Target: YCII-related domain-containing protein from Pseudomonadota

Target sequence: MFIVNLKYTLGLDLSSVEKFITEHRKFLDTCYDKGYFILSGPIHPRIGGIILANIEKLSQLKDILREDPFYINNIAEYEITNFTPTKWHKNLNIFFQKHE

Starting nanobody, numbered sequentially along the chain: QVQLQESGGGLVQAGDSLRLSCAASGRTSMIQIMGWFRQAPGKEREFVAGIAKDGITTHYADFVKGRFTISRDNVKNTVYLQMNSLKPEDTAVYYCAADRFNHPIWTVSSLDYWGQGTQVTVSS

Computed backbone of the complex, before any changes:
């Protein structure tokens, strides 16, 4: 699984972010509908966002993120962390529990 | 579109030092990570060292054992590999690689941009 730390490119004004925020949110909605993402939200203070991706291969995650309007328009830079979840709340079993 | 050009390879003696350079050109503002791989004759290309855009977060293959140092000049869009205490086993073509995503997965398939390589030969 992956955590994506999305940070706004240094030196951009807020108007550039606001120009694409609606399209970015539509991209996120599509990814949730397809089961790619588990959760996401803004970082406090608002310098970007975090996405928890239910994706096993880095190549697939890169293909998904290339469709983000923030990626296409150079609004954000992406840091990707690979991890294996070992503990989670039981209400999240459908995301993390392999074949039990 | 990003182009990578390596330089600084050559023939040296065991125990010598060598500094490789890799200059990036094109849409260089989009590059997040840069690094070095190497390929000895008859072997698979293997990771050597990597560095993030911050110029601080670095990764090294185990065989480096503190002999090599990676650094990055974001003004020149250039990454450097300082190679000290060279051994005959370090003989390889050294490749510069880069990616637009900042990630810790240093494999041939995980990096999108590649240079043509520079030969390093270390004689006994």
């Amino acid at each position: 699984m992956f955590i994506v730390n999305l940070k706004y490119t240094l030196g951009l004004d807020l108007s550039s972010v606001e120009k694409f925020i609606t399209e970015h949110r539509k991209f996120l909605d599509t990814c949730y509908d397809k089961g790619y993402f588990i959760l996401s939200g803004p970082i406090h203070p608002r310098i970007g966002g975090i996405i928890l991706a239910n994706i096993e291969k880095l190549s697939q995650l890169k293909d998904i993120l290339r469709e983000d309007p923030f990626y296409i328009n150079n609004i954000a830079e992406y840091e990707i962390t690979n991890f294996t979840p070992t503990k989670w709340h039981k209400n999240l079993n459908i995301f993390f529990q392999k074949h039990e | 579109q990003v182009q990578l050009q390596e330089s600084g390879g050559g023939l040296v003696q065991a125990g010598d030092s060598l500094r490789l350079s890799c200059a990036a050109s094109g849409r260089t503002s989009m590059i997040q990570i840069m690094g070095w791989f190497r390929q000895a004759p008859g072997k698979e290309r293997e990771f050597v060292a990597g560095i993030a855009k911050d110029g601080i977060t670095t990764h090294y293959a185990d065989f480096v054992k503190g002999r090599f140092t990676i650094s990055r000049d974001n003004v020149k869009n250039t990454v450097y590999l300082q190679m000290n205490s060279l051994k005959p086993e370090d003989t390889a073509v050294y490749y510069c690689a880069a990616d637009r995503f900042n990630h810790p997965i240093w494999t041939v398939s995980s990096l999108d941009y590649w240079g043509q390589g520079t030969q390093v030969t270390v004689s006994s």

The structures and binding effects described here may be plausible, but all are computed and none is measured.

## Design 1: F101Q and H103I

Q: With the starting nanobody as the template, what do F101Q and H103I in CDR3 do?

A: The modelled interface deteriorates sharply. In the template, binder F101 nestles among target K62, L65, R66, Y71, Y78 and I80, while binder H103 rests against target L58. The variant cannot be placed reliably, so its contacts are unknown. Polar glutamine probably suits that largely nonpolar pocket poorly, but this pair cannot separate the two effects.

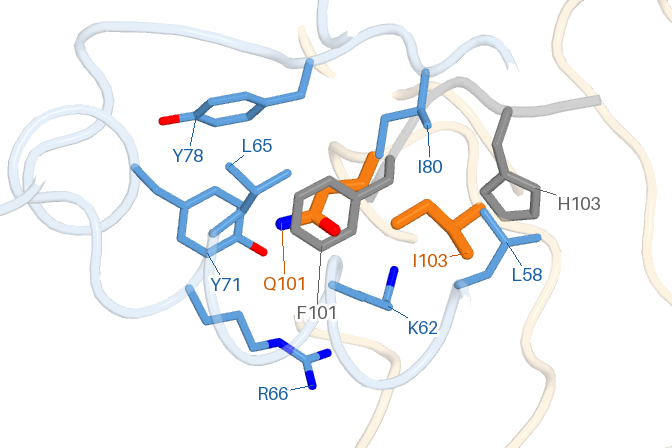
F101Q and H103I near target L58, K62, Y71, Y78 and I80, with old side chains gray, new ones orange and target residues blue. Here and below, any dashes link polar atoms that lie close in one sampled model; the description keeps to bonds found in a majority of the models.

## Design 2: M30R

Q: How does M30R in CDR1 compare with the template?

A: Predicted affinity increases. Binder M30 only grazes target N74. Arginine lies against target Y71 and N74, hydrogen bonding to the Y71 backbone and to N74. Binder R100 gives up those same bonds and its packing against Y71, so the job largely passes from CDR3 to CDR1. Arginine offers both reach and hydrogen-bond donors, and may serve this patch better from position 30. This design becomes the template.

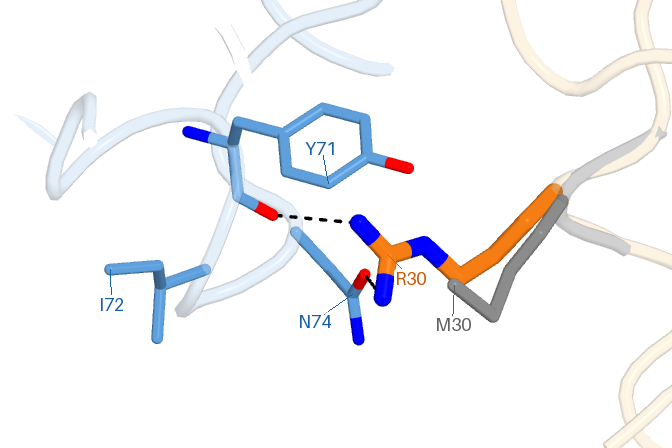
M30R beside target Y71, I72 and N74.

## Design 3: R30F and D112W

Q: What happens with R30F in CDR1 and D112W in CDR3?

A: The calculation strongly disfavors the pair and finds no dependable binding arrangement. The substitutions remove the side chain that hydrogen bonds to target Y71 and N74, along with the carboxylate that forms salt bridges with target K62 and R66. Bulky aromatics seem poor stand-ins for these polar groups, though either change could be responsible.

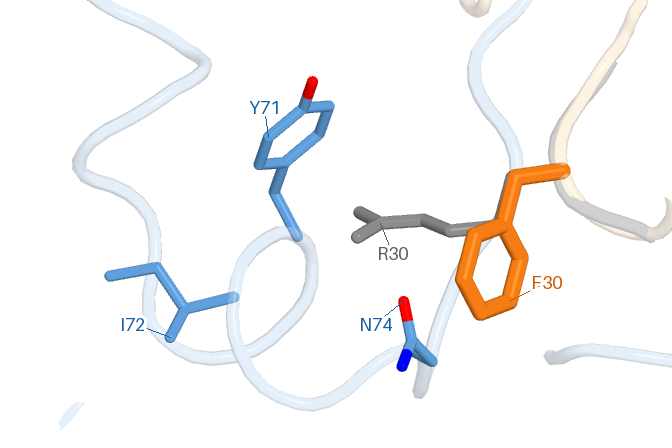
R30F with target Y71, I72 and N74.

## Design 4: Q32V and N102I

Q: How does the template respond to Q32V in CDR1 and N102I in CDR3?

A: The variant is predicted to bind more weakly. Binder Q32 lies against target E77, which the shorter valine hardly reaches. Isoleucine at 102 keeps asparagine's backbone hydrogen bonds to target Y78 and I80 and its contact with E79, and binder R100 regains packing against target Y71. The diminished E77 contact is a plausible cause, but neither substitution is tested alone.

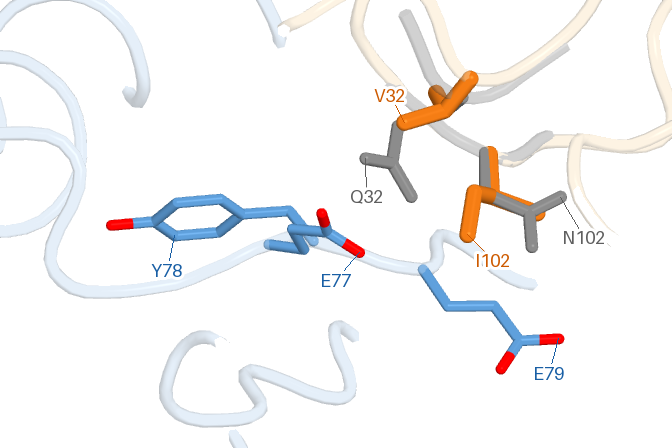
Q32V and N102I alongside target E77, Y78 and E79.

## Design 5: F101V and S110Y

Q: What follows from combining F101V and S110Y in CDR3?

A: This design underperforms badly in silico, and its position on the target is uncertain. Valine is hydrophobic but probably too small to fill the space of binder F101. Binder S110 hydrogen bonds to target K62 through its backbone, and a large tyrosine might crowd that approach. Their separate effects are unknown.

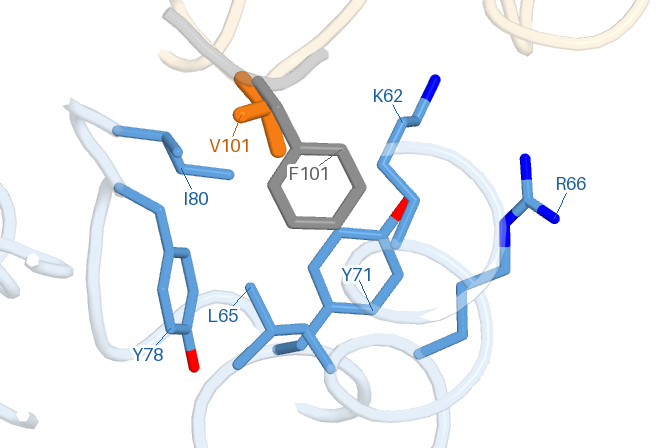
F101V among target K62, L65, R66, Y71, Y78 and I80.

## Design 6: H103I

Q: What does H103I in CDR3 do by itself?

A: Predicted affinity decreases. Isoleucine touches target L58 just as histidine does, but nearby binder I105 loses its own contact with L58. The branched side chain may shift the loop, so a more hydrophobic residue need not pack better. The drop is smaller than in design 1, suggesting that F101Q contributed there, although the templates differ.

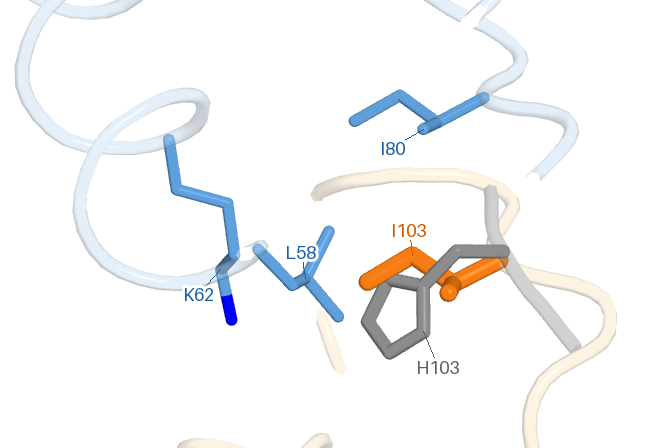
H103I near target L58, K62 and I80.

## Design 7: N102L

Q: How does N102L in CDR3 fare?

A: Predicted affinity is essentially unchanged, and the template stays. Like asparagine, leucine lies against target E79 and keeps the backbone hydrogen bonds to Y78 and I80 in the target strand. These bonds use main-chain atoms, which probably explains the tolerance. That points toward Q32V in design 4, without excluding a cost specific to isoleucine at 102.

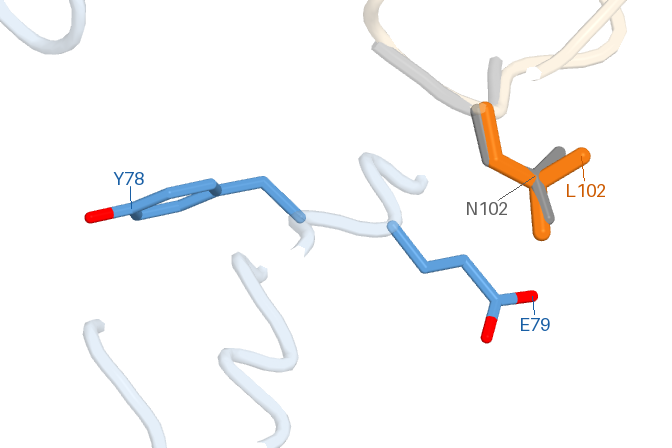
N102L next to target Y78 and E79.

## Design 8: P104A and S109D

Q: What is the effect of P104A with S109D, both in CDR3?

A: The modelled interface improves. Binder P104 just brushes target I80, and alanine has no persistent target contact; nor does serine or aspartate at 109. Elsewhere, binder I105 picks up contact with target N82. Removing proline might relax the loop, and aspartate might complement the positive charge around target K62 and R66, but the contacts do not settle the cause. Both substitutions enter the template.

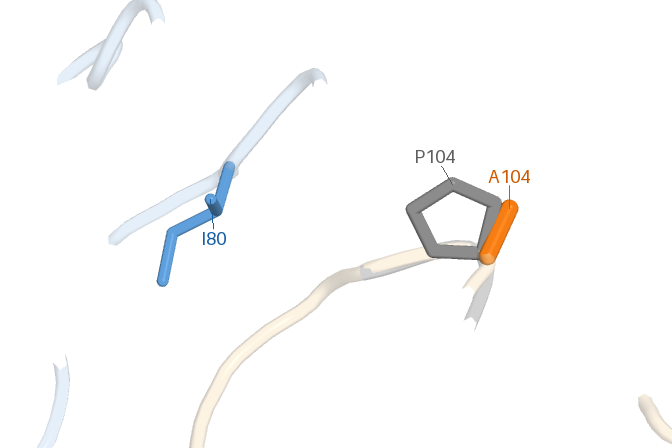
P104A with target I80.

## Design 9: F101Y

Q: What comes of adding a hydroxyl in CDR3 through F101Y?

A: The design is predicted to bind much more weakly. Tyrosine retains most of phenylalanine's contacts and adds a hydrogen bond to the backbone of target K62. However, it no longer packs against target R66, and binder R30 loses its packing against target N74. The pocket may lack room for the hydroxyl, and the new bond appears not to repay the disturbed fit.

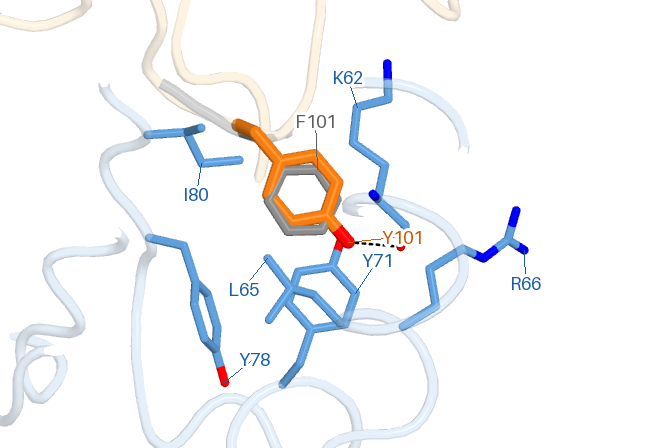
F101Y among target K62, L65, R66, Y71, Y78 and I80.

## Design 10: F101L

Q: And what about F101L at the same CDR3 position?

A: Predicted affinity decreases steeply. Leucine still contacts target K62, Y71, Y78 and I80, but misses L65 and R66, which phenylalanine reaches. Binder R100 also takes back the Y71 backbone hydrogen bond from R30 and settles against Y71. Hydrophobicity alone seems insufficient here: the size and flat shape of the ring probably matter too.

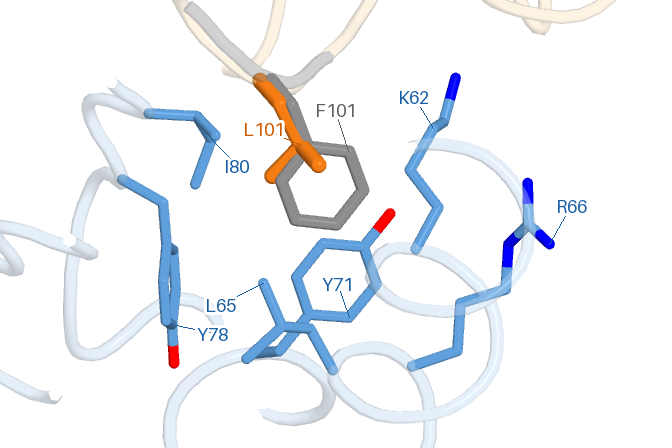
F101L with target K62, L65, R66, Y71, Y78 and I80.

## Design 11: D99P and F101Q

Q: How do D99P and F101Q in CDR3 compare with the template?

A: The pair is heavily disfavored by the calculation, which yields no trustworthy placement. Proline removes the salt bridge between binder D99 and target K62 and restricts the backbone, while glutamine replaces the pocket-filling ring. F101Q is shared with design 1, but never appears alone, so its own cost remains unknown.

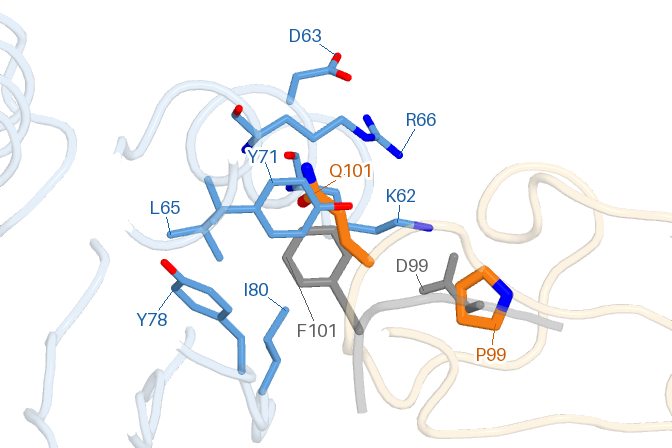
D99P and F101Q laid onto the template's pose, near target K62, D63, R66, Y71 and Y78.

## Design 12: R100F

Q: What does R100F in CDR3 do?

A: It outperforms the template in silico. Binder R100 has only a glancing contact with target Y71 at this stage, and the same is true of phenylalanine. The visible gain lies elsewhere, in a hydrogen bond from binder Q32 to target E77. Removing a positive charge near binder R30 may help the loops settle, although that is an inference. R100F is carried into the template.

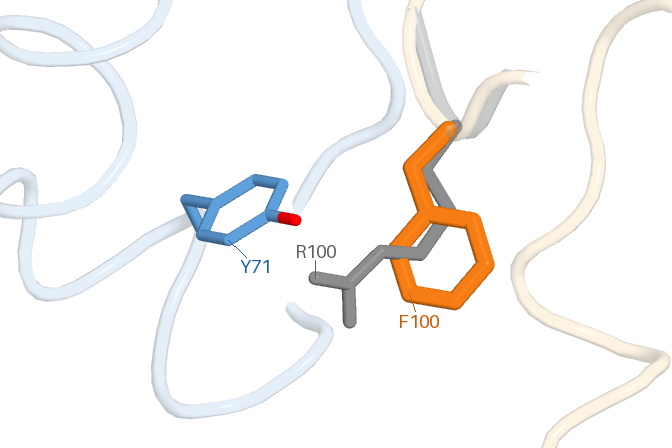
R100F beside target Y71.

## Design 13: F101K

Q: What happens when F101K places a lysine in CDR3?

A: The modelled interface deteriorates severely, leaving no reliable picture of the contacts. Lysine lacks the broad ring that binder F101 sets among target L65, Y71, Y78 and I80. It would also bring positive charge close to target K62 and R66, so poor fit and repulsion may both contribute.

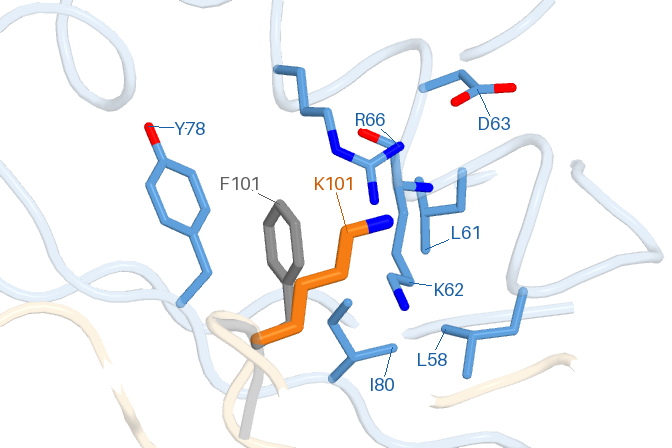
F101K laid onto the template's pose, near target L58, K62, R66, Y78 and I80.

## Design 14: F100L

Q: How does F100L in CDR3 fare against the template?

A: The calculation rates the two about equally, so the template keeps F100. Leucine, like phenylalanine, only skims target Y71. An aromatic ring appears unnecessary here, which fits the idea that design 12 benefits mainly from losing arginine.

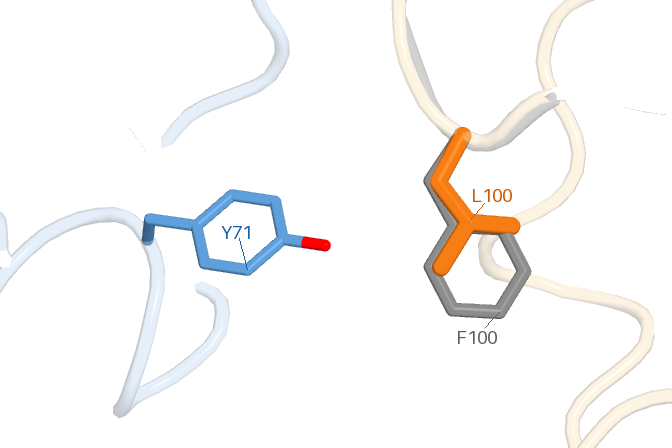
F100L beside target Y71.

## Design 15: F101D

Q: What results from placing an aspartate in CDR3 with F101D?

A: The design underperforms in silico. Aspartate forms a salt bridge with target R66 but keeps only I80 of phenylalanine's packing partners. Binder H103 gains contact with target I80, while binder R30 stops packing against target N74. The salt bridges from binder K53 to target E77 and from binder D112 to target R66 also disappear. The predicted loss is milder than with tyrosine, leucine or lysine, perhaps because pairing with R66 partly offsets the vacated pocket.

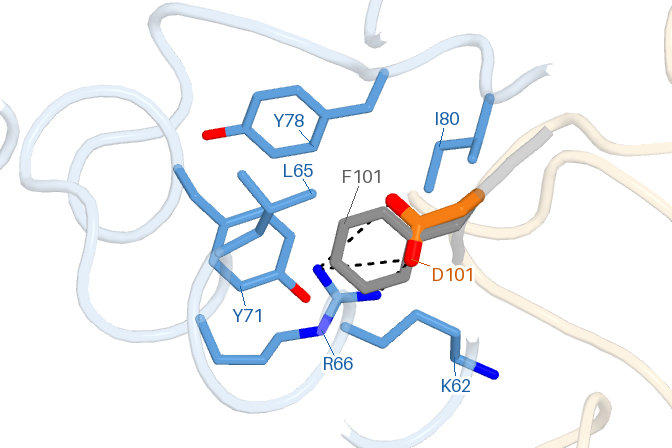
F101D among target K62, L65, R66, Y71, Y78 and I80.

## Design 16: D99H and S110D

Q: What do D99H and S110D in CDR3 do together?

A: Predicted affinity decreases greatly. Histidine at 99 trades aspartate's salt bridge with target K62 for a hydrogen bond and packing. Aspartate at 110 keeps the backbone hydrogen bond to K62 and adds a salt bridge, and binder H103 also bonds to this lysine. Meanwhile, binder D112 loses its bridge to K62, and binder R30 its hydrogen bond to target N74. The arrangement around K62 may matter more than simply surrounding it with partners, though neither substitution is isolated.

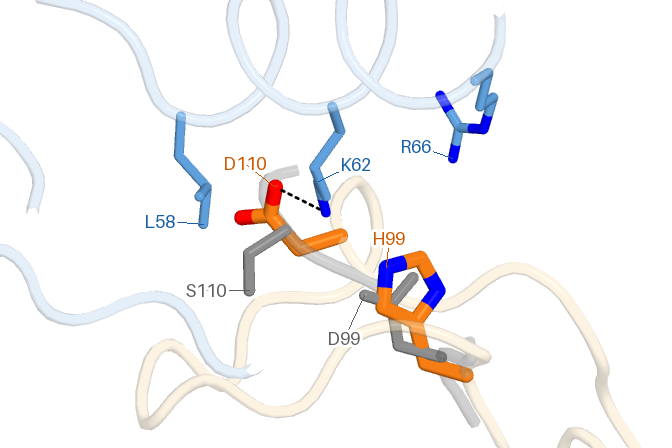
D99H and S110D near target L58, K62 and R66.

## What this target wants

The best overall is design 12, which carries M30R, R100F, P104A and S109D. It is predicted to bind much more tightly than the starting nanobody, and its interface is modelled with confidence.

Final sequence: QVQLQESGGGLVQAGDSLRLSCAASGRTSRIQIMGWFRQAPGKEREFVAGIAKDGITTHYADFVKGRFTISRDNVKNTVYLQMNSLKPEDTAVYYCAADFFNHAIWTVDSLDYWGQGTQVTVSS

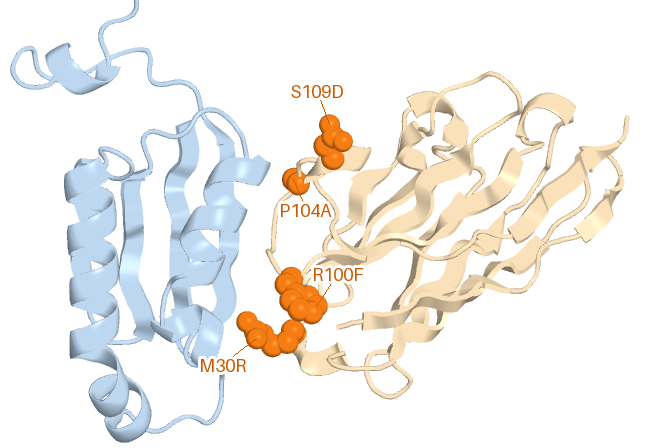
The whole final complex, with the target pale blue, the binder pale orange and side chains that differ from the start as orange spheres.

Above all, the predictions favor phenylalanine at binder position 101, in the pocket formed by target K62, L65, R66, Y71, Y78 and I80. Every design that replaces it does worse. Around that anchor, the favored design uses acidic D99 and D112 to pair with target K62, with D112 also engaging R66 and the S110 backbone bonding to K62. Binder position 102 pairs its backbone with target Y78 and I80 and accepts asparagine or leucine, while H103 and I105 cover target L58.

Toward the other side, the predictions favor arginine at binder position 30 to hydrogen bond with target Y71 and N74, and the best design meets target E77 with polar Q32 and positive K53. With R30 present, an uncharged hydrophobic residue suits position 100. Binder A104 and D109 are favored as a pair, despite making no lasting target contact.

The calculations argue against shrinking, charging or adding a hydroxyl to F101, and against isoleucine at 103. Designs that replace D99, D112 or Q32 also lose ground, though always with a second substitution present. A new hydrogen bond or salt bridge is no guarantee of predicted gain when it displaces existing packing or charge pairs.